# Antibody Contacts on Ribosomal Protein bL27

The target is large ribosomal subunit protein bL27, met here by an antibody Fv.

Target sequence: MAHKKGQGASRNGRDSESKRLGLKVGAGQRVSTGSILVRQRGTKWHPAVNVGRGKDDTLFALVDGIVVMKKTDRTYVSVIPQA

Starting design, heavy and light variable domains: VH: QVQLQESGPGLVKPSETLSLTCTVSGGSISSGYYDWGWIRQPPGKGLEWIGSIFSSGITYYNPSLKSRVTISVDTSKNQFSLKMNSMTAADTAVYYCARPGEGIDDSGIRITLSGIAYWGQGTLVTVSS VL: QSALTQPPSVSGAPGQRVAISCTGSSANIGAFGDVHWYQQLPRTAPKLLIYGSDDRPSGVPDRFSGSQSGTSASLVITGLQPEDEADYFCQSLDSSLKAWVFGTGTKVTVL

The predicted pose of the binder on its target:
Amino acid sequence: MAHKKGQGASRNGRDSESKRLGLKVGAGQRVSTGSILVRQRGTKWHPAVNVGRGKDDTLFALVDGIVVMKKTDRTYVSVIPQA
Amino acid sequence: QVQLQESGPGLVKPSETLSLTCTVSGGSISSGYYDWGWIRQPPGKGLEWIGSIFSSGITYYNPSLKSRVTISVDTSKNQFSLKMNSMTAADTAVYYCARPGEGIDDSGIRITLSGIAYWGQGTLVTVSS
Amino acid sequence: QSALTQPPSVSGAPGQRVAISCTGSSANIGAFGDVHWYQQLPRTAPKLLIYGSDDRPSGVPDRFSGSQSGTSASLVITGLQPEDEADYFCQSLDSSLKAWVFGTGTKVTVL
């Protein structure tokens, strides 16, 4: 229970925060280890292969590679290793 | 169910090359997208990540060791290997092969846990004349 | 040199609570907030104890818990048992080093 996502939490300063939120990369884009893939509040995007989830549900690449997205009942973000 | 086992010589002369192999059973190196890793621990000391390899052959190395390390994979034998050149007494350590954990989320999608859930038993490598 | 610092040792009597700190930087714990913990019993390989700062793998008792805030993380053991006597290591990705880094290690002694 290290975190509880904001359910109705205040969003004071929301315009600056919302300019920073969202998907930071596209499917097929090359990324490097530590690249931020998604900044989000809550889990609109879910980590799958080689993607870490950080302190505020930020998704980041664990390796260098190519971003792949898969949509089922939710959207998953993976990084497939490439040189 | 996945199991890893290190093999190789326990004694290496100074300046020589260490060669270790990790044999994977209970699963295939080719399934999934996991970084198969090497980690070492000098006696009585902490852990050091050496590097890792994907089944595609793509490698990642600890920059402090990169100049003398080569990691390779042989998917047909379900094995991956470590070579480390120019061994010195400071390289005496237990060497582990390892893999990250996996999970299945509540939608049935395979995920990477990023922590290292699978470890070999470790093999002591002593560098001595 | 380790990028993550832990106290060299902590101790407690059976049933007590102990806490182990893991202090990092903005390049590692502060950047990702994704800290893993390992238990290493004498003469054995490390075992994943906590991943993702606060999640337990199947089979790890709920008396082990993790947390993370800012550039630091903590592992707490409640209801300390004699079998918890081991070395404990934290781990994080480090963006400056481009490497996985481990903490300096903490020996837990059960009195």

Every contact and every effect on binding described here came from a structure prediction model, not from a laboratory test. Residues are counted sequentially along each chain; H: and L: mark the antibody's heavy and light chains, and residues without a prefix belong to the target.

## CDR-H1 beside V49 and V63

The first design changed two CDR-H1 residues and one in CDR-H3: H:Y33F/H:D35L/H:L113I. It was expected to be a stronger binder than the starting design and became the parent. H:Y33 had packed on V49 and I80, with a backbone hydrogen bond to N50; H:F33 kept only the V49 contact. H:D35 had touched nothing steadily, whereas H:L35 packed on V63. Residue H:113 made no steady contact before or after. Swapping a charged side chain for a greasy one beside a valine probably helped, but the three changes were not separated.

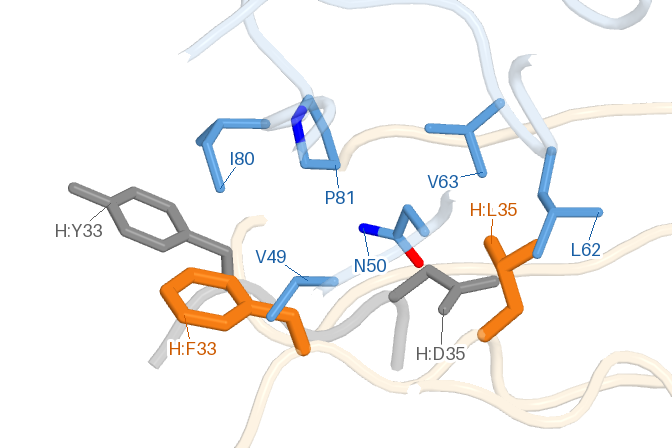
H:Y33F and H:D35L near V49, N50, V63 and I80, with old side chains in gray, new ones in orange and target residues in blue. Dashes in these pictures mark polar contacts in a single prediction; the text counts only contacts that most of the models share.

The next design returned to the same CDR-H1 position with H:F33H. Its predicted affinity was about level with the parent's, so the parent stayed. H:F33 had packed on V49; H:H33 packed on V49 and I80 and regained the backbone hydrogen bond to N50. Those extra contacts brought no predicted gain, perhaps because a more polar ring offset them on this largely nonpolar patch.

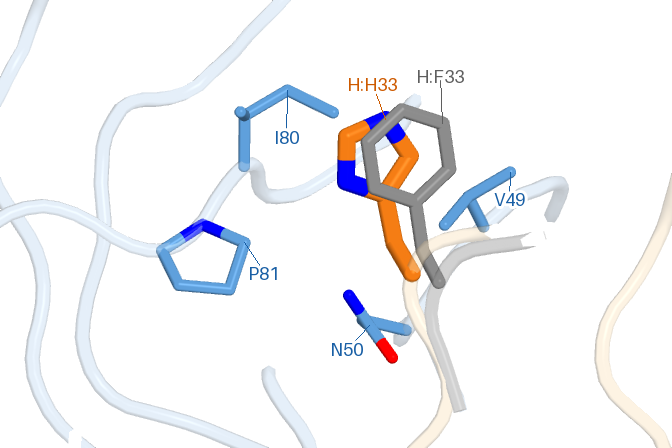
H:F33H beside V49, N50, I80 and P81.

## CDR-H3 and CDR-H2 across the target

H:G103I placed a branched, greasy side chain in CDR-H3. The design ranked higher than the parent and replaced it. Neither H:G103 nor H:I103 held a steady target contact. Elsewhere, H:I111 gained packing on P47, while H:S107 lost its hydrogen bond to R74. These shifts do not clearly explain the gain. An effect within the antibody is possible, since isoleucine is less flexible than glycine, but the contacts cannot show it.

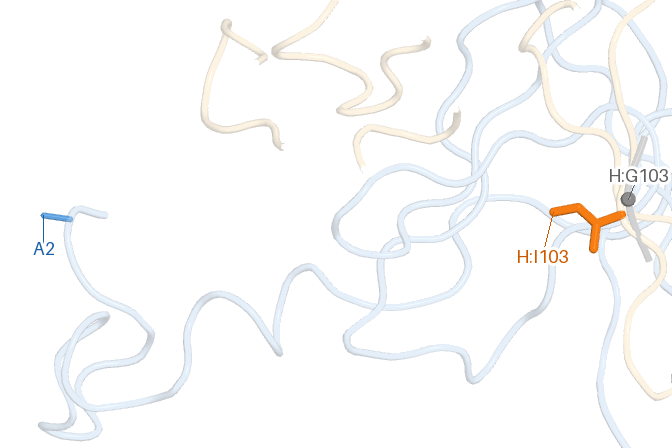
H:G103I in CDR-H3, with A2 the nearest target residue drawn.

Two CDR-H2 changes were then joined to one in CDR-H3: H:F54M/H:I58P/H:R110W. Predicted affinity was lower, and the parent was kept. H:F54 had packed on N50, V63 and P81, but H:M54 held only P81. H:I58 had packed on P81 and Q82, where H:P58 made only slight contact. Residue H:110 stayed at the fringe of A48 and V49 in both forms. The thinner CDR-H2 packing probably mattered, though the share owed to each change is unknown.

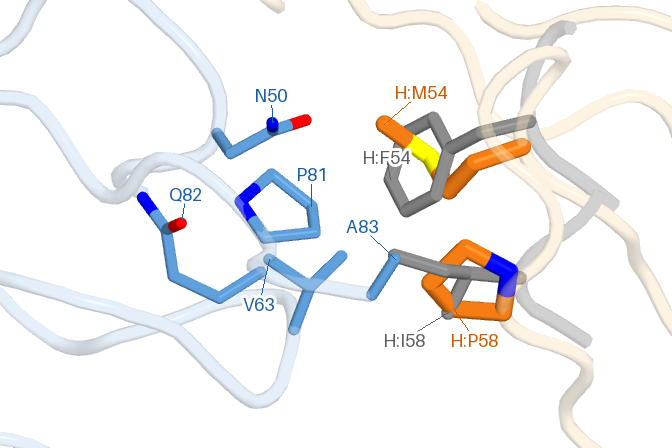
H:F54M and H:I58P facing N50, V63, P81, Q82 and A83.

## CDR-L1 at F60, with CDR-H3 opposite

L:F32G removed an aromatic side chain from CDR-L1. The design was expected to be a far weaker binder, and the parent stood. L:F32 had packed on G34 and F60. With glycine there, the model no longer settled on a reliable arrangement of the two partners, so no new contacts can be read. The likely reason is simple: glycine has no side chain with which to cover F60.

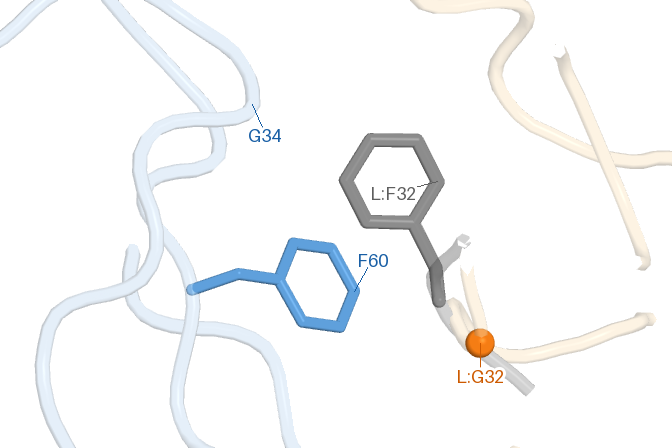
L:F32G beside G34 and F60, with the variant laid onto the parent's pose.

H:F54D/H:T112L/L:G33K altered CDR-H2, CDR-H3 and CDR-L1 together. This design ranked far lower than the parent and was not carried forward. H:F54 had packed on N50, V63 and P81. H:T112 had packed on V49, N50 and L62, paired backbone to backbone with A48, and used its side chain to hydrogen-bond the backbone of N50. L:G33 had shared a backbone-to-backbone hydrogen bond with K55. The variant's placement was too uncertain to show what replaced these contacts. An acidic group in the greasy H:54 site is a plausible culprit, but the damage cannot be divided among the three.

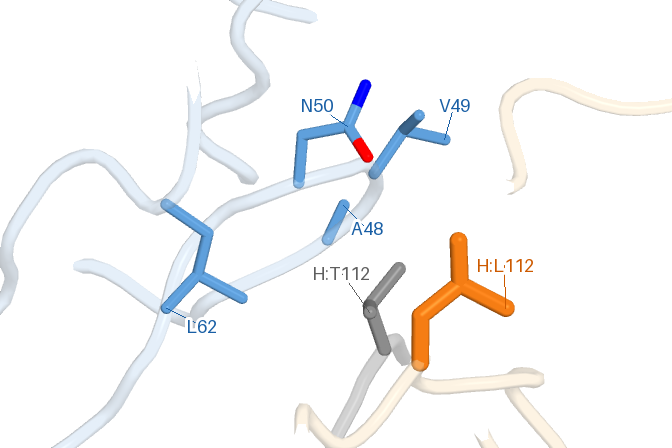
H:T112L near A48, V49, N50 and L62.

H:L35M/H:D105Y/L:F32L touched CDR-H1, CDR-H3 and CDR-L1. Predicted affinity fell, leaving the parent in place. H:M35 still packed on V63, as H:L35 had. H:D105 had formed a salt bridge with R74, along with a hydrogen bond and packing on Y76; H:Y105 kept only the packing. L:L32 still met F60 but no longer G34. Nearby, H:D106 lost its salt bridge with R74, H:T112 its packing on N50 and L:L93 its packing on F60, while L:K98 gained a salt bridge with D64. Losing negative charge opposite R74 may have contributed, but no single change can be blamed.

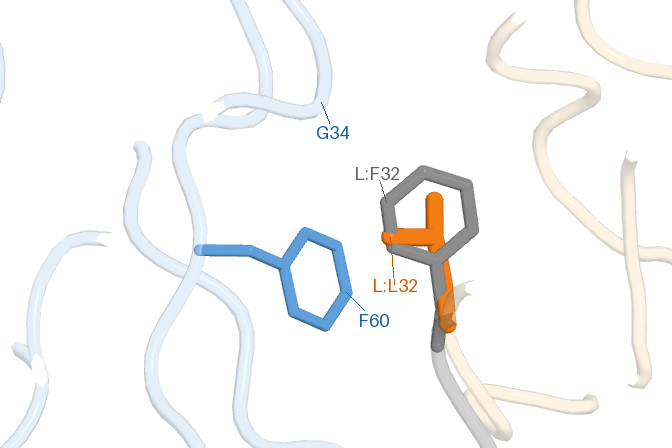
L:F32L beside G34 and F60.

## CDR-H2 and the light-chain loops

H:F54R put a long, positively charged side chain into CDR-H2. As a single change, it was expected to weaken binding greatly, and the parent remained. H:F54 had packed on N50, V63 and P81; for H:R54 the model gave no dependable placement. Arginine probably paid too high a price for bringing charge to a site where phenylalanine had met V63 and P81.

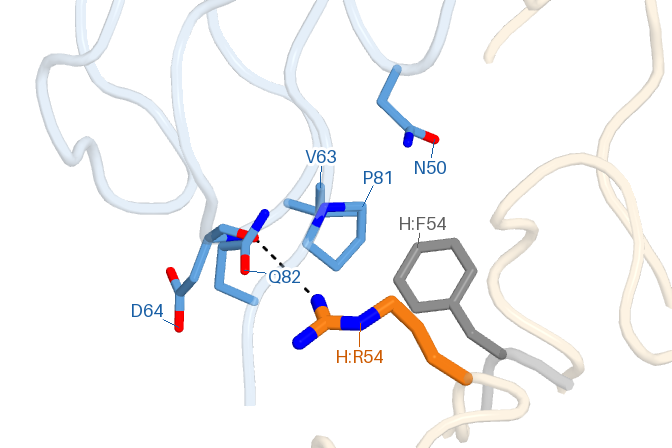
H:F54R near N50, V63, D64, P81 and Q82.

L:D54Y exchanged an acid for an aromatic residue in CDR-L2. It ranked about level with the parent, which was retained. L:D54 had formed a salt bridge with K55, whereas L:Y54 made no steady contact. In the same model, the backbone of L:F32 gained a hydrogen bond to the backbone of K55. That may have offset the lost bridge, or the bridge may have contributed little.

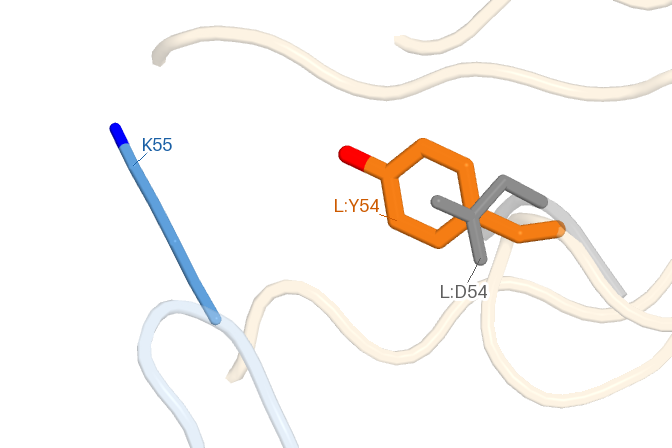
L:D54Y beside K55.

L:L93V shortened a greasy side chain in CDR-L3. The design was expected to be a weaker binder, so the parent was unchanged. L:L93 had packed on T33 and F60; L:V93 only grazed T33 and left F60. Contacts also disappeared between H:L35 and V63, H:F54 and N50, and L:W100 and L62, although H:I58 gained packing on A83. Valine remained nonpolar, so its smaller size is the likelier problem.

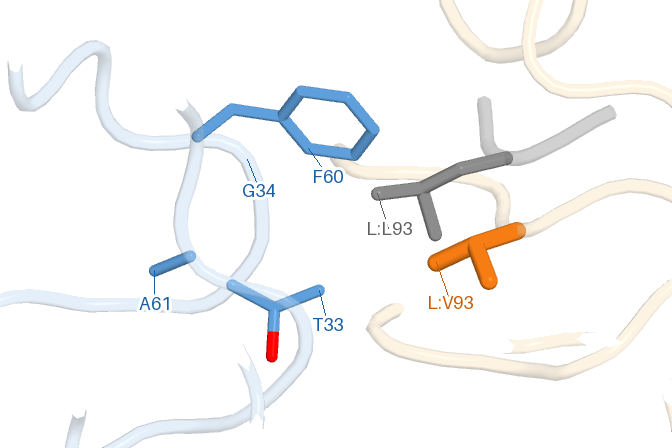
L:L93V near T33, G34, F60 and A61.

## CDR-H3 at N50, then CDR-H2 at V63

H:T112S made a small trim in CDR-H3. Predicted affinity was lower, and the parent held. H:T112 had packed on V49, N50 and L62, shared a backbone-to-backbone hydrogen bond with A48, and reached the backbone of N50 with its side chain. H:S112 still hydrogen-bonded the backbones of A48 and N50 through its side chain, but lost the packing. H:F54 also lost contact with N50 and V63, while H:S107 and L:Q68 gained hydrogen bonds to R74 and K55. Serine lacks threonine's methyl group, which probably cost some of the packing.

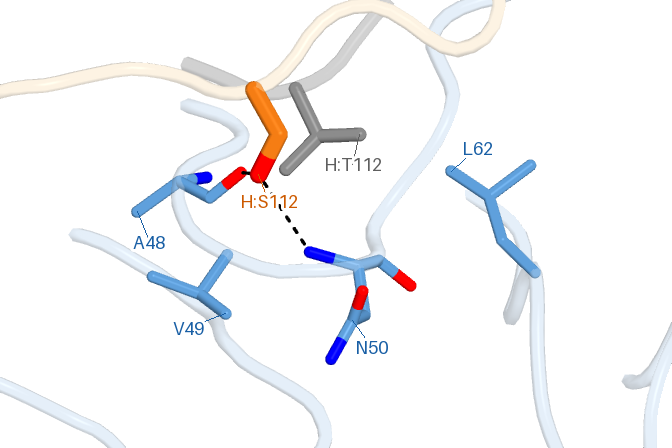
H:T112S near A48, V49, N50 and L62.

H:Y60Q/L:F32L/L:D34W combined one CDR-H2 change with two in CDR-L1. The design ranked lower than the parent and was set aside. H:Y60 had packed on V63 and D64 and hydrogen-bonded the backbone of D64; H:Q60 packed on V63 and hydrogen-bonded T33 instead. L:L32 kept G34 and F60, and L:W34 spread from F60 to G52 and L62. L:L93 lost F60, while L:K98 gained packing on T33. Replacing tyrosine's aromatic ring at H:60 may have hurt, but the trio leaves this unresolved.

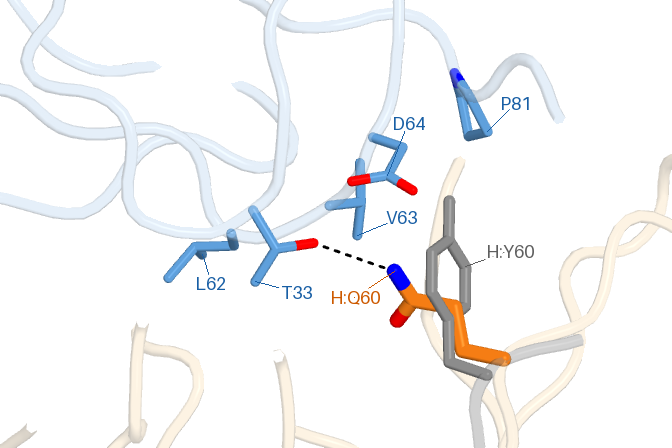
H:Y60Q near T33, L62, V63 and D64.

H:F33Y restored the starting residue in CDR-H1. Its predicted affinity was essentially unchanged, and the parent stayed. H:F33 had packed on V49, I80 and P81; H:Y33 kept the first two. Phenylalanine, histidine and tyrosine all ranked about alike here, so an aromatic ring of some kind appears sufficient. This also suggests that the first design's gain owed little to H:Y33F.

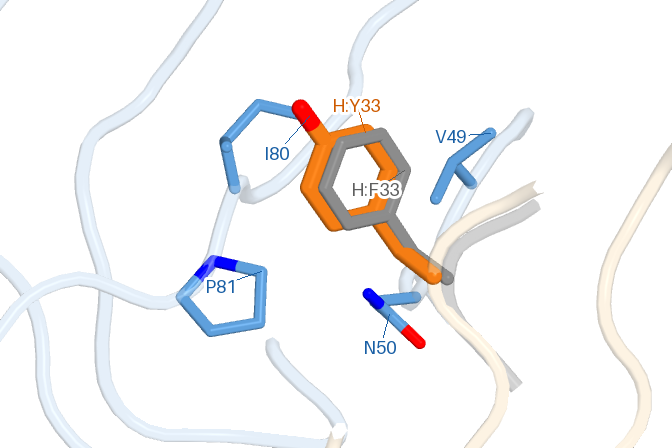
H:F33Y beside V49, N50, I80 and P81.

H:Y60W enlarged the aromatic residue in CDR-H2. The design was expected to be a stronger binder than the parent and took its place. H:Y60 had packed on V63 and D64 and hydrogen-bonded the backbone of D64. H:W60 kept both packing contacts and a hydrogen bond to D64. H:I58 gained A83 and L:K98 gained a hydrogen bond to S32, although H:F54 lost N50 and V63. Tryptophan's larger aromatic surface, with its ability to hydrogen-bond intact, probably suited this site.

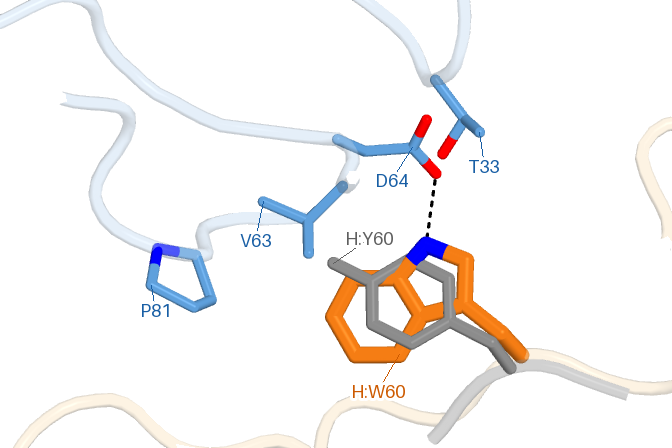
H:Y60W near T33, V63, D64 and P81.

## CDR-H3 at R74 and L62, and CDR-L1 at F60

H:S107D/H:I109V/H:S114N changed three CDR-H3 positions. Predicted affinity was lower, so the parent remained. H:S107 had only brushed D73, R74 and Y76; H:D107 formed a salt bridge with R74 and hydrogen bonds to T72 and Y76. H:I109 had packed on K70 and Y76, but H:V109 kept only Y76. Residue H:114 packed on L62 in both forms. The smaller valine may have cost some packing, yet the contacts as a whole do not explain the decline.

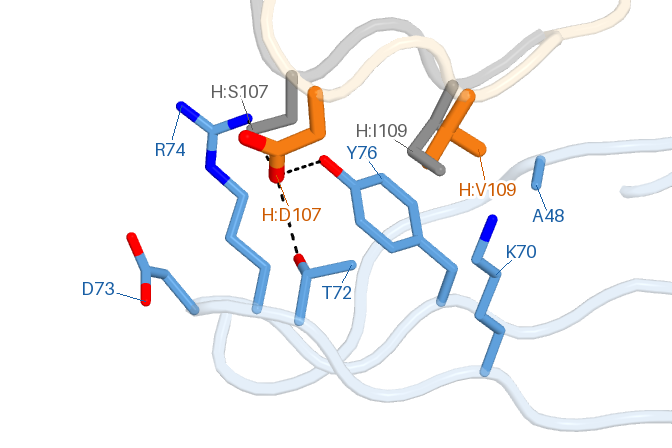
H:S107D and H:I109V near K70, T72, D73, R74 and Y76.

H:F33Y/H:I111V/H:S114R joined CDR-H1 to two CDR-H3 positions. It ranked lower than the parent, which was kept. H:Y33 preserved all the contacts of H:F33, and H:V111 packed on A48 where H:I111 had only skimmed P47 and A48. H:S114 had packed on L62; H:R114 moved to G52 and R53 and hydrogen-bonded the backbone of R53. H:T112 lost N50 and L62, while H:S107 gained a hydrogen bond to D73. Arginine's positive charge close to R53 is a likely liability, though the changes were not tested apart.

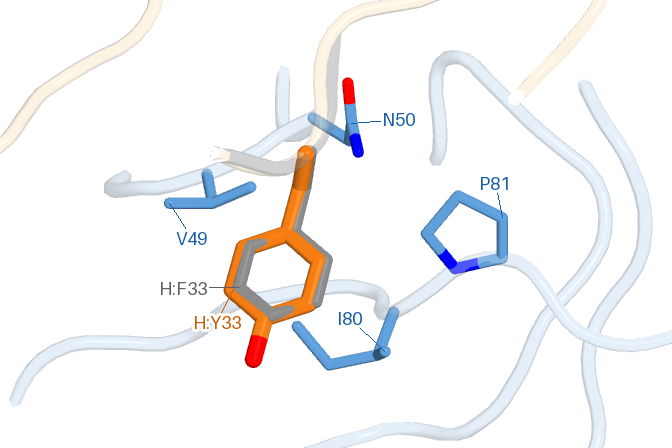
H:F33Y beside V49, N50, I80 and P81.

L:D34G stripped the side chain from a CDR-L1 residue. The design was expected to be a far weaker binder, and the parent was left as it stood. L:D34 had packed on F60, but L:G34 barely reached R53. H:T112 also lost N50 and L62, while H:S107 gained a hydrogen bond to D73. As glycine offers no side chain to lie against F60, lost coverage there is the probable cause.

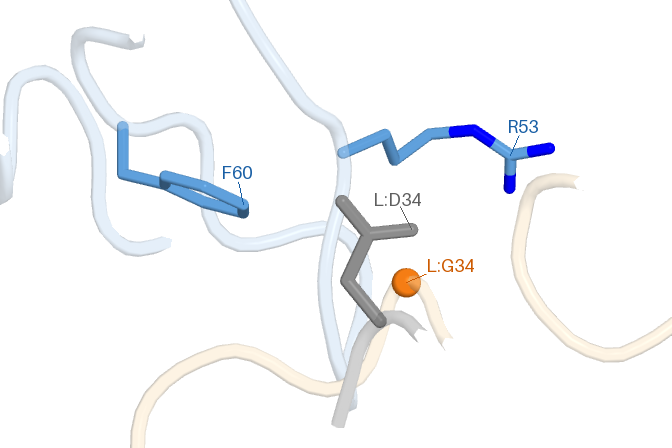
L:D34G near R53 and F60.

The overall best was therefore the parent carrying H:Y33F, H:D35L, H:L113I, H:G103I and H:Y60W. It ranked far higher than the starting design, with a confidently predicted interface.

Final design: VH: QVQLQESGPGLVKPSETLSLTCTVSGGSISSGFYLWGWIRQPPGKGLEWIGSIFSSGITWYNPSLKSRVTISVDTSKNQFSLKMNSMTAADTAVYYCARPGEIIDDSGIRITISGIAYWGQGTLVTVSS VL: QSALTQPPSVSGAPGQRVAISCTGSSANIGAFGDVHWYQQLPRTAPKLLIYGSDDRPSGVPDRFSGSQSGTSASLVITGLQPEDEADYFCQSLDSSLKAWVFGTGTKVTVL

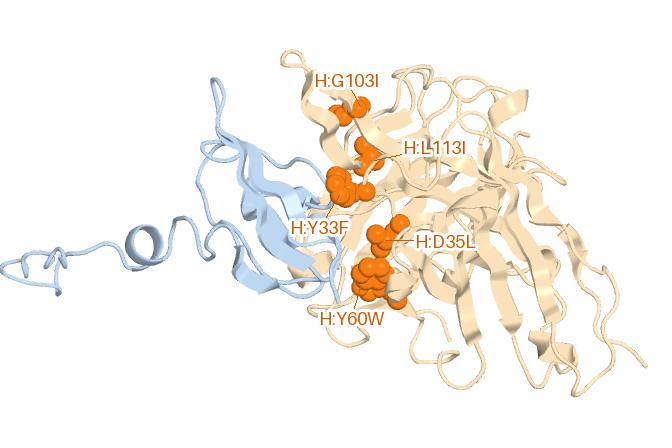
The whole final complex, with the target in pale blue, the antibody in pale orange and the side chains that differ from the start as orange spheres.

## What this target wants from a binder

The predictions favor a greasy, largely aromatic interface with polar contacts at its edges. F60 needs cover from the light chain. L:F32 and L:D34 should keep their side chains, since glycine at either was strongly unfavorable, and L:L93 should keep its full size. Leucine at L:32 appeared only in weaker combinations, so its own effect is open.

On the heavy chain, H:54 favors phenylalanine. Arginine there was strongly unfavorable, and aspartate and methionine appeared only in combinations that fared worse. H:60 favors a large aromatic residue that can also hydrogen-bond, with tryptophan ahead of tyrosine. H:33 accepts phenylalanine, tyrosine or histidine. Leucine at H:35 is a reasonable choice beside V63, though its benefit was never isolated.

H:T112 is worth keeping for its packing and its hydrogen bonds around A48 and N50. Acids at H:105 and H:106 match the positive charge of R74, but adding another at H:107 came with no gain in its combination. The salt bridge from L:D54 to K55 looks dispensable. Positive charge near R53 is best avoided, with the caution that it was tried only alongside other changes. Isoleucine at H:103 is favored too, for reasons the contacts do not reveal.